Tuning an antibody Fv against 8-oxo-dGTP diphosphatase

The starting design is an antibody Fv whose VH and VL domains sit side by side across helices, strands and loops of 8-oxo-dGTP diphosphatase from Balneolales. Every structure and binding effect described here is computed rather than measured.

The target sequence: MKRLVDVYPYRREQDEVKFLVFKRAADVQYAHQWRMVGGKVNAQETYFEAALRELKEETGLSPDLFWTIPSVNQFYDFKSDSILQIPAFGAEVNKESPITLNHEHVTWKWISQEGIDTYIQWPEQKRLMNQLAHILTSKQILEEWIIEF

The starting design: VH: EVQLQESGPSLVKPSQTLSLTCSVTGDDVSKFQWSWIRKFPGNKLEYMGYIDLDGDTDYHPSLKSRISITRDTSKNQYYLQLNSVTTEDTATYYCASRAQSVWGAGTTVTVSS VL: DIVLTQSPATLSVTPGDSVSLSCRASQSVSELLHWYQQKSHESPRLLIKYTKFSVSGIPSRFSGSGSGTDFTLSINSVETEDFGMYFCQQSSQQPRTFGGGTKLEIK

Predicted structure:
Amino acid sequence: MKRLVDVYPYRREQDEVKFLVFKRAADVQYAHQWRMVGGKVNAQETYFEAALRELKEETGLSPDLFWTIPSVNQFYDFKSDSILQIPAFGAEVNKESPITLNHEHVTWKWISQEGIDTYIQWPEQKRLMNQLAHILTSKQILEEWIIEF
Amino acid sequence: EVQLQESGPSLVKPSQTLSLTCSVTGDDVSKFQWSWIRKFPGNKLEYMGYIDLDGDTDYHPSLKSRISITRDTSKNQYYLQLNSVTTEDTATYYCASRAQSVWGAGTTVTVSS
Amino acid sequence: DIVLTQSPATLSVTPGDSVSLSCRASQSVSELLHWYQQKSHESPRLLIKYTKFSVSGIPSRFSGSGSGTDFTLSINSVETEDFGMYFCQQSSQQPRTFGGGTKLEIK
Repeated sequence: MKRLVDVYPYRREQDEVKFLVFKRAADVQYAHQWRMVGGKVNAQETYFEAALRELKEETGLSPDLFWTIPSVNQFYDFKSDSILQIPAFGAEVNKESPITLNHEHVTWKWISQEGIDTYIQWPEQKRLMNQLAHILTSKQILEEWIIEF
Repeated sequence: EVQLQESGPSLVKPSQTLSLTCSVTGDDVSKFQWSWIRKFPGNKLEYMGYIDLDGDTDYHPSLKSRISITRDTSKNQYYLQLNSVTTEDTATYYCASRAQSVWGAGTTVTVSS
Repeated sequence: DIVLTQSPATLSVTPGDSVSLSCRASQSVSELLHWYQQKSHESPRLLIKYTKFSVSGIPSRFSGSGSGTDFTLSINSVETEDFGMYFCQQSSQQPRTFGGGTKLEIK
């Protein structure tokens, strides 16, 4: 069974959530698309360990607040004839933290919640980003969702 | 139960290197973030830095040129080195886990000739 | 660096009193504000994480509130074991910083 994670790096400016999104390189899957962080879970890893590793490998970042969004990215993948259920994680990072991209991404951008529809193409990713923003701006995060590492 | 214990000298001369060890029991040093924090005379606390799960470090900018945090996963220990100390480095030094909020008992280090 | 200003510096109370300790940040730290207790001859102990979540084993008389720049630690009905130093700490920006502390002492 293929195990994947999605990580949504963000920051907060007062009562607004800004997302960090990354433009894919020309020679990788989803080339030229703007996306969040994601990747495969290795053997001997839990989902959240993989999420932290993928965030660090792709961006150089370690989050100050790390939590599970209480929903999953779910879709049918016809190539594998399977329904994928991909855990989604919120990762609050500092605007001043240096970003070091790996080979998969060519640049990065901070976008507002209003910019989601302009940059993000996948409906489930849009839904999860909006849910993340809603939870934070309404101050509804539950302790059970916070991951301490 | 996770426990942390600092060890090292209680007296270091100016210009020397301060070296401290934190021994971790009850958890795996490779699985969590581990920090060094110090408390100056007068009750001021300073977050010195941490070592991440992958061995990378993040240091307080004012210490960056002379601090080193390392680990030895086979001994389940992590370490603080602070080069070129002065009397202003006199403090109680604590090791602490970020994820479990566990602190060692602290070790007082005096920098004096 | 984010400066955390704690007030009052010293708070003298009688056991049974209810008190509030203030922590003000020089800029917003969202909810990434934590409270520690340090009693005489002990290491710091985390009481409240992320503004309002009590750490397991902390008495229910301790609670936290606030957001952004203004935060409060409340102790309902102070007990003799509560006397000591209280520090706030932010983890929103590097470097992580602590407040100067509030000493809770017997009147």

Numbering runs sequentially along each chain, not by an antibody scheme. Binder residues are marked VH or VL, and the others belong to the target.

VH Phe32, Gln33, Arg98 and Ala99 gather around the target's Phe149, while VH Asp52, Asp54 and Asp56 form salt bridges with its Lys56. VL Leu32, Tyr50 and Phe53 cover the surface around target Leu65 and Ile146. VL Glu31 pairs with target Arg12, and VL Lys49 with target Glu143 and Glu148. Each step mutates the best design so far, called the reference, and is judged against it.

Does VH R98W help or hurt? It is predicted to hurt badly. In CDR-H3, VH Arg98 hydrogen-bonds to the backbone of target Asp64 and lies against Phe149. Tryptophan replaces a flexible, charged side chain with a broad, rigid ring that may not fit here. The variant cannot be placed reliably on the target, so that explanation is a guess. The starting design remains the reference.

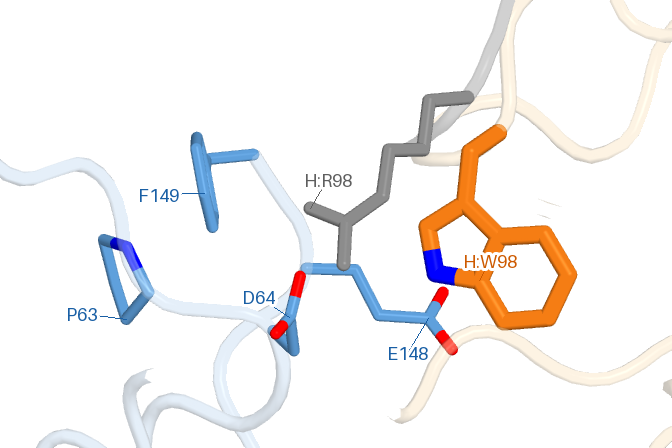
VH R98W laid onto the earlier design's pose, with the old side chain in gray, the new one in orange, and target Pro63, Asp64, Glu148 and Phe149 in blue. Dashes in these pictures mark polar contacts in a single prediction; the text counts only contacts that most of the models share.

Is the effect of VL F53Q on predicted affinity positive, negative or null? Strongly negative. VL Phe53, in CDR-L2, rests against target Glu143 and Ile146. With glutamine there, no trustworthy pose emerges. A polar amide is probably a poor substitute for a ring that covers nonpolar surface, and the mutation is dropped.

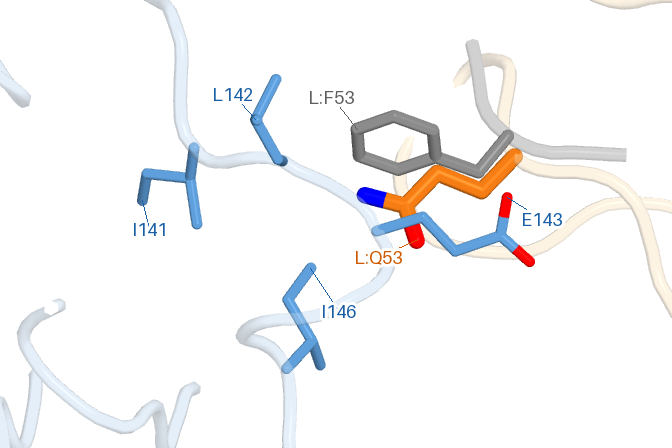
VL F53Q beside target Ile141, Leu142, Glu143 and Ile146.

Can you tell whether VH Q33Y damages the interface? Yes, binding is predicted to suffer. VH Gln33, in CDR-H1, hydrogen-bonds to target Ser62 and touches Phe149. Tyrosine does the same and also leans on Ser62, while VH Arg98 gains a hydrogen bond to the backbone of target Pro63 and a salt bridge with Asp64. However, VH Asp52 loses its hydrogen bond to target Ser62, and VH Ala99 leaves target Glu148. The larger ring may unsettle its neighbors by more than it contributes, and glutamine stays.

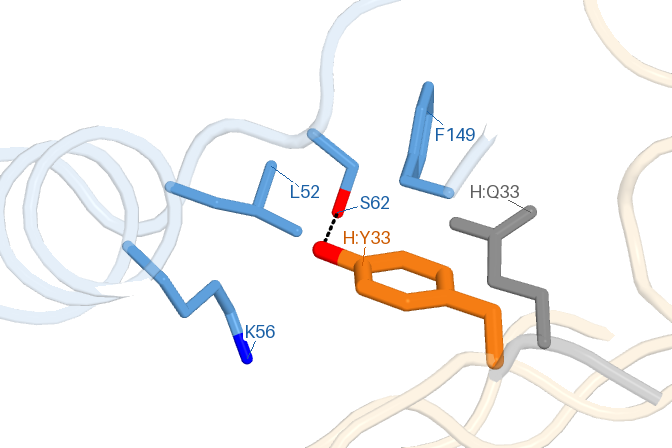
VH Q33Y with target Leu52, Lys56, Ser62 and Phe149.

Is VH Y50E bad news for binding? Yes, the prediction says it is. VH Tyr50, in CDR-H2, only grazes target Ser62, and glutamate makes no lasting contact with the target. So small a change in contacts hardly explains the result, though the ring may help support the surrounding loops. The reference is unchanged.

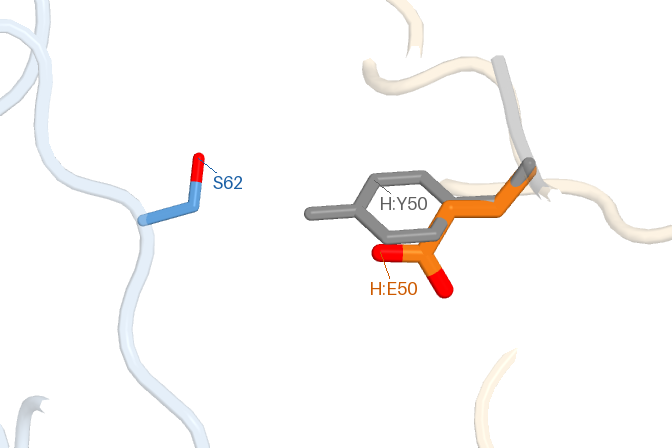
VH Y50E near target Ser62.

Is VH R98G harmful or helpful? Harmful, going by the prediction. Glycine gives up arginine's hydrogen bond to the backbone of target Asp64 and scarcely reaches Phe149. Elsewhere, VL Lys52 gains a hydrogen bond to the backbone of target Lys139, and VL Phe53 meets target Ile141. These gains apparently do not make up for the missing side chain and a possibly looser CDR-H3, and arginine is kept.

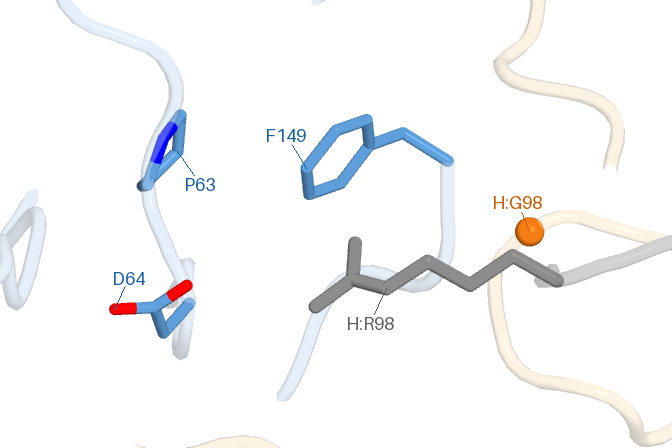
VH R98G with target Pro63, Asp64 and Phe149.

Do VH D58T and VL S92R together help or hurt? They help predicted binding. VH position 58, in CDR-H2, has no steady hold on the target as either aspartate or threonine. In CDR-L3, the backbone of VL Ser92 hydrogen-bonds to target Asn94, whereas the arginine only brushes target Arg12, Asp64, Glu92 and Asn94. The contacts do not explain the gain. Both mutations shift the binder's charge in the positive direction, which may suit a site rich in acidic residues, but neither can be credited alone. Both enter the new reference.

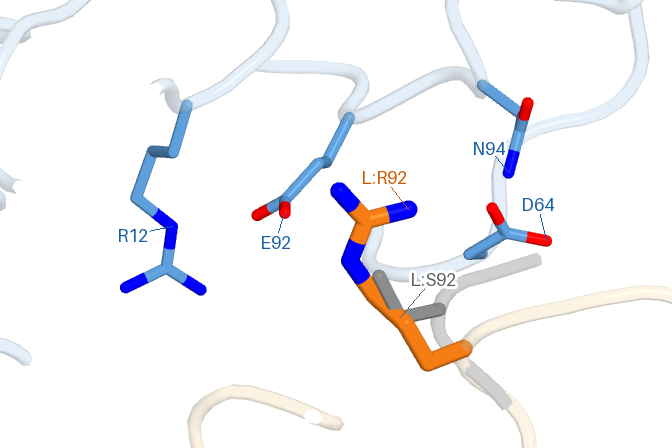
VL S92R among target Arg12, Asp64, Glu92 and Asn94.

Is the effect of VL Y50K on computed affinity positive, negative or null? Negative, by a wide margin. VL Tyr50, in CDR-L2, lies over target Leu65 and Ile146. Lysine still reaches both and adds a salt bridge with Glu148, but VH Ala99 and VL Lys49 stop packing against that target residue. A slender, charged chain probably covers this hydrophobic patch less well than a ring, even with a salt bridge to offer. Tyrosine stays.

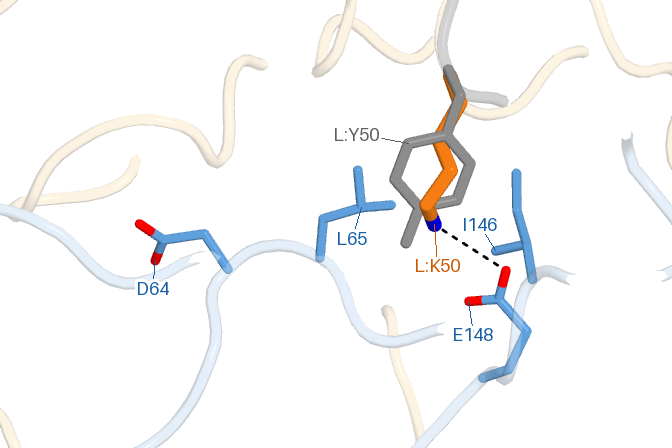
VL Y50K with target Asp64, Leu65, Ile146 and Glu148.

Would you say that VL F53W with VL S91D damages the interface? Yes, predicted binding suffers greatly. In this reference, VL Phe53 touches target Leu142, Glu143 and Ile146, and tryptophan lets go of Ile146. VL position 91, in CDR-L3, skims target Asp64 before and after, but aspartate brings like charges together.

The changes spread further. VH Phe32 and Gln33 lose target Phe149, and VH Asp52 loses its hydrogen bond to target Ser62. In exchange, VH Leu53 meets target Phe149, and target Glu148 gains a salt bridge from VH Arg98 and a hydrogen bond from VL Tyr50. Either the extra bulk or charge repulsion could be responsible, and neither mutation is kept.

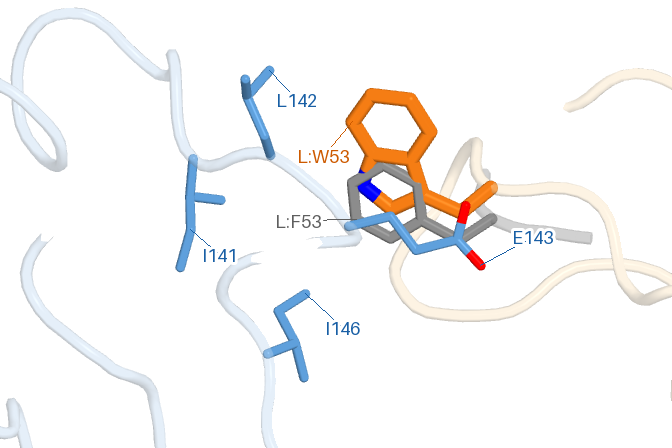
VL F53W beside target Ile141, Leu142, Glu143 and Ile146.

Is VL F53T bad news for the binder? Yes, very bad news for its predicted binding. Short, branched threonine replaces the ring that spans target Leu142, Glu143 and Ile146, and the complex no longer has a dependable pose. Together with the glutamine and tryptophan variants, this suggests that both the size and the nonpolar face of phenylalanine suit the spot. The reference stands.

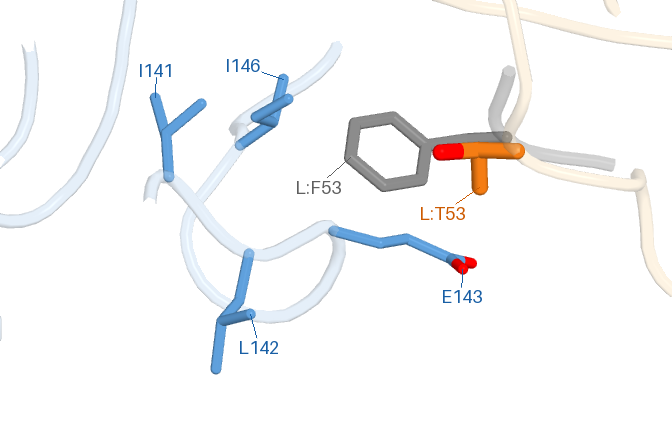
VL F53T with target Ile141, Leu142, Glu143 and Ile146.

Are VH D56E and VH R98N together harmful or helpful? Neither, apparently, as predicted binding is about the same. In CDR-H2, glutamate preserves the salt bridge from VH Asp56 to target Lys56, though not the close packing. VH Arg98 rests on target Phe149 in this reference, while asparagine only lightly touches Glu148 and Phe149. VH Ala99 picks up contact with target Phe149, perhaps compensating, and VL Lys49 stops packing against target Glu148. Arginine thus seems replaceable in this combination, but the pair is not carried forward.

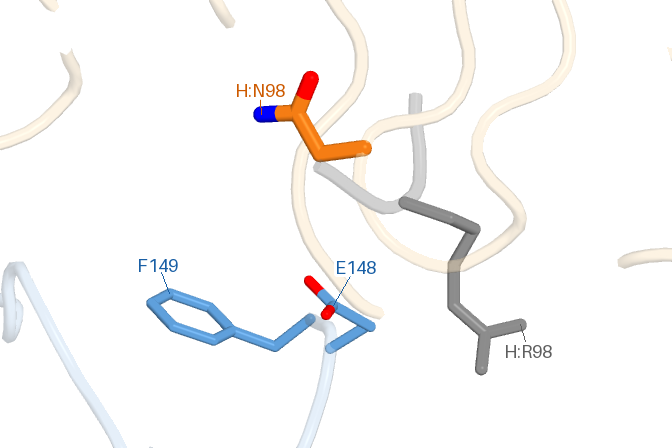
VH R98N near target Glu148 and Phe149.

Does VL S30L help or hurt? It is predicted to help. VL Ser30, in CDR-L1, hardly reaches target Arg12 and Glu92, whereas leucine settles against Arg12. Arginine has a hydrocarbon stem and a flat head on which a nonpolar side chain can rest. That added contact plausibly accounts for the gain, even though VL Lys49 loses its packing against target Glu148. This variant becomes the reference.

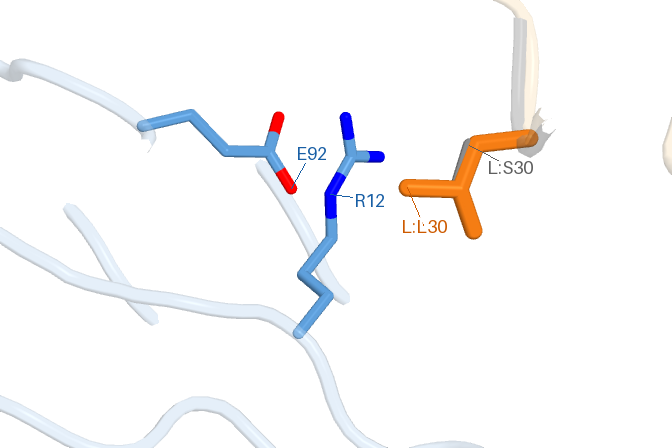
VL S30L with target Arg12 and Glu92.

Is the effect of VH D54T on predicted affinity positive, negative or null? Positive. VH Asp54, in CDR-H2, lies against target Lys56 and forms a salt bridge with it. Threonine keeps only the packing, and VH Asp52 loses its hydrogen bond to target Ser62, so the contacts alone do not explain the improvement. With VH Asp52 and Asp56 already serving that lysine, removing a charge may ease repulsion within a crowded acidic loop. The mutation joins the reference.

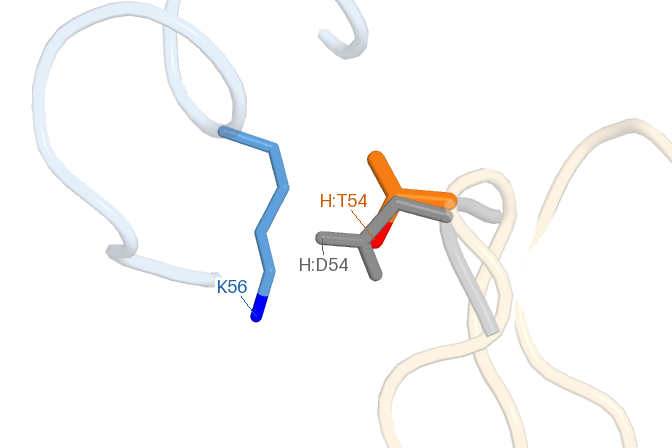
VH D54T next to target Lys56.

Can you tell whether VH Q33W with VL Y50N damages the interface? Yes, binding is expected to suffer. VH Gln33 now lies against target Phe149, with a hydrogen bond between their backbones. Tryptophan lacks that bond, but touches target Leu52, Ser62 and Phe149 and hydrogen-bonds to Ser62. Asparagine largely withdraws from target Leu65 and Ile146, which VL Tyr50 covers, and VH Arg98 loses a hydrogen bond to the backbone of target Glu148. Uncovering the hydrophobic patch is a plausible cause, though the mutations cannot be judged separately. Both are dropped.

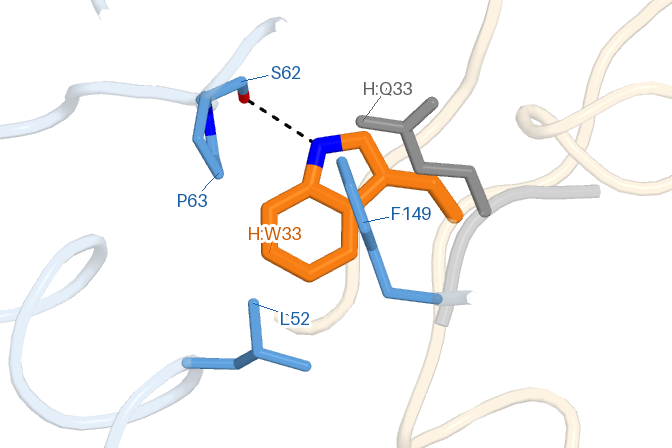
VH Q33W with target Leu52, Ser62, Pro63 and Phe149.

Is the pairing of VH Q33D and VL S91V bad news for binding? Yes, the predicted loss is large. Aspartate still touches target Phe149 but lacks the backbone hydrogen bond, while valine, like serine, only grazes target Asp64. VH Arg98 trades its hold on target Glu148 for a hydrogen bond to the backbone of Pro63. VH Phe32 leaves target Glu49, and VL Lys49 gains contact with target Glu143. A new negative charge near the target's acidic tail may be unwelcome, or valine may disturb CDR-L3. Neither is adopted.

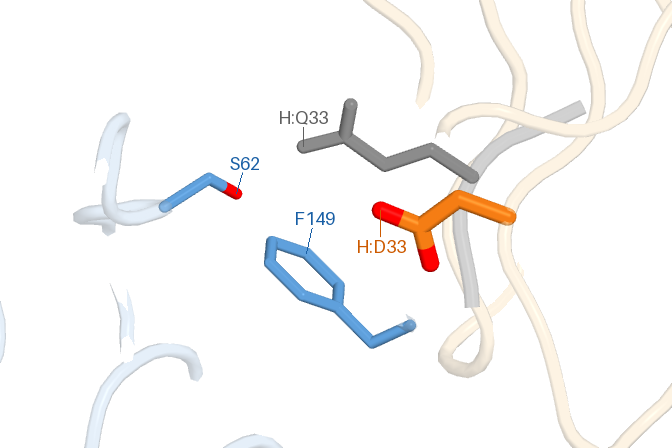
VH Q33D near target Ser62 and Phe149.

Is VL E31D harmful or helpful? Neither, as far as the prediction shows. The shorter acid preserves the salt bridge from CDR-L1 to target Arg12. VH Leu53 gains contact with target Lys56, and VL Tyr50 hydrogen-bonds to the backbone of target Asp64, while VL Leu32 loses target Leu65. Charge seems to matter more than length here, and the reference keeps glutamate.

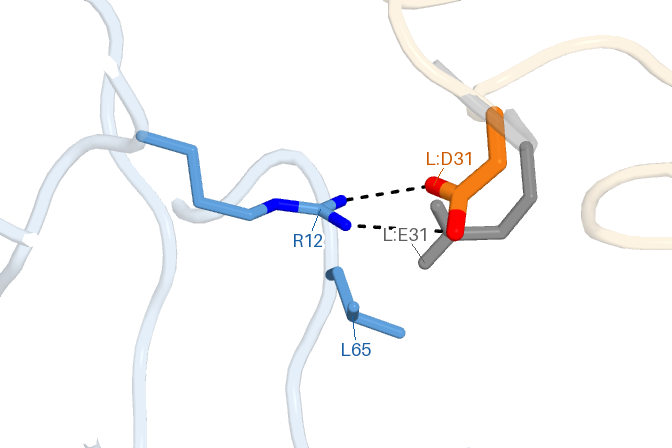
VL E31D with target Arg12 and Leu65.

The best design overall carries VH D54T, VH D58T, VL S30L and VL S92R. It is predicted to bind far better than the starting design, and its interface is modelled with confidence.

The final design: VH: EVQLQESGPSLVKPSQTLSLTCSVTGDDVSKFQWSWIRKFPGNKLEYMGYIDLTGDTTYHPSLKSRISITRDTSKNQYYLQLNSVTTEDTATYYCASRAQSVWGAGTTVTVSS VL: DIVLTQSPATLSVTPGDSVSLSCRASQSVLELLHWYQQKSHESPRLLIKYTKFSVSGIPSRFSGSGSGTDFTLSINSVETEDFGMYFCQQSRQQPRTFGGGTKLEIK

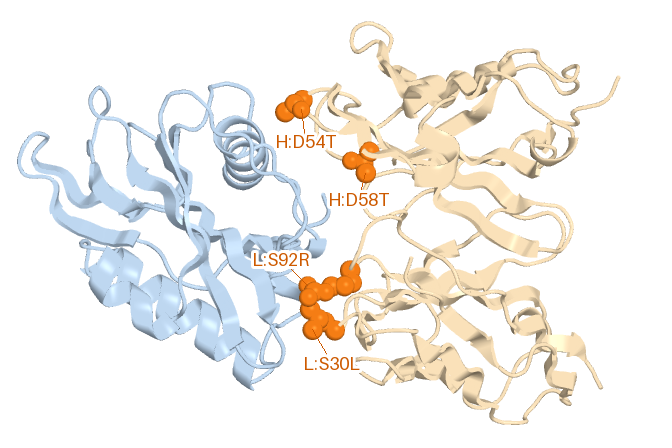
The whole final complex, with the target in pale blue, the binder in pale orange, and side chains that differ from the start as orange spheres.

Against this target, the predictions favor aromatic cover for the patch around Leu65 and Ile146, supplied by VL Tyr50 and Phe53 with VL Leu32 alongside. Every variant that replaces either ring fares worse. They also favor enclosing target Glu148 and Phe149 with VH Phe32, Gln33, Arg98 and Ala99, backed by a salt bridge from the framework residue VL Lys49. Glutamine remains the best choice tried at VH position 33. VH position 98 appears to want a polar side chain, with both tryptophan and glycine faring poorly.

Around that core, the predictions favor meeting target Lys56 with acids at VH positions 52 and 56 and a neutral threonine between them. Target Arg12 is served by either acid at VL position 31 and a leucine at VL position 30, while VH Thr58 and VL Arg92 are supported only as a pair. The changes they discourage are replacing those VL rings, turning VH Tyr50 into glutamate, and enlarging VH position 33 or 98, even where the mutation offers a new contact.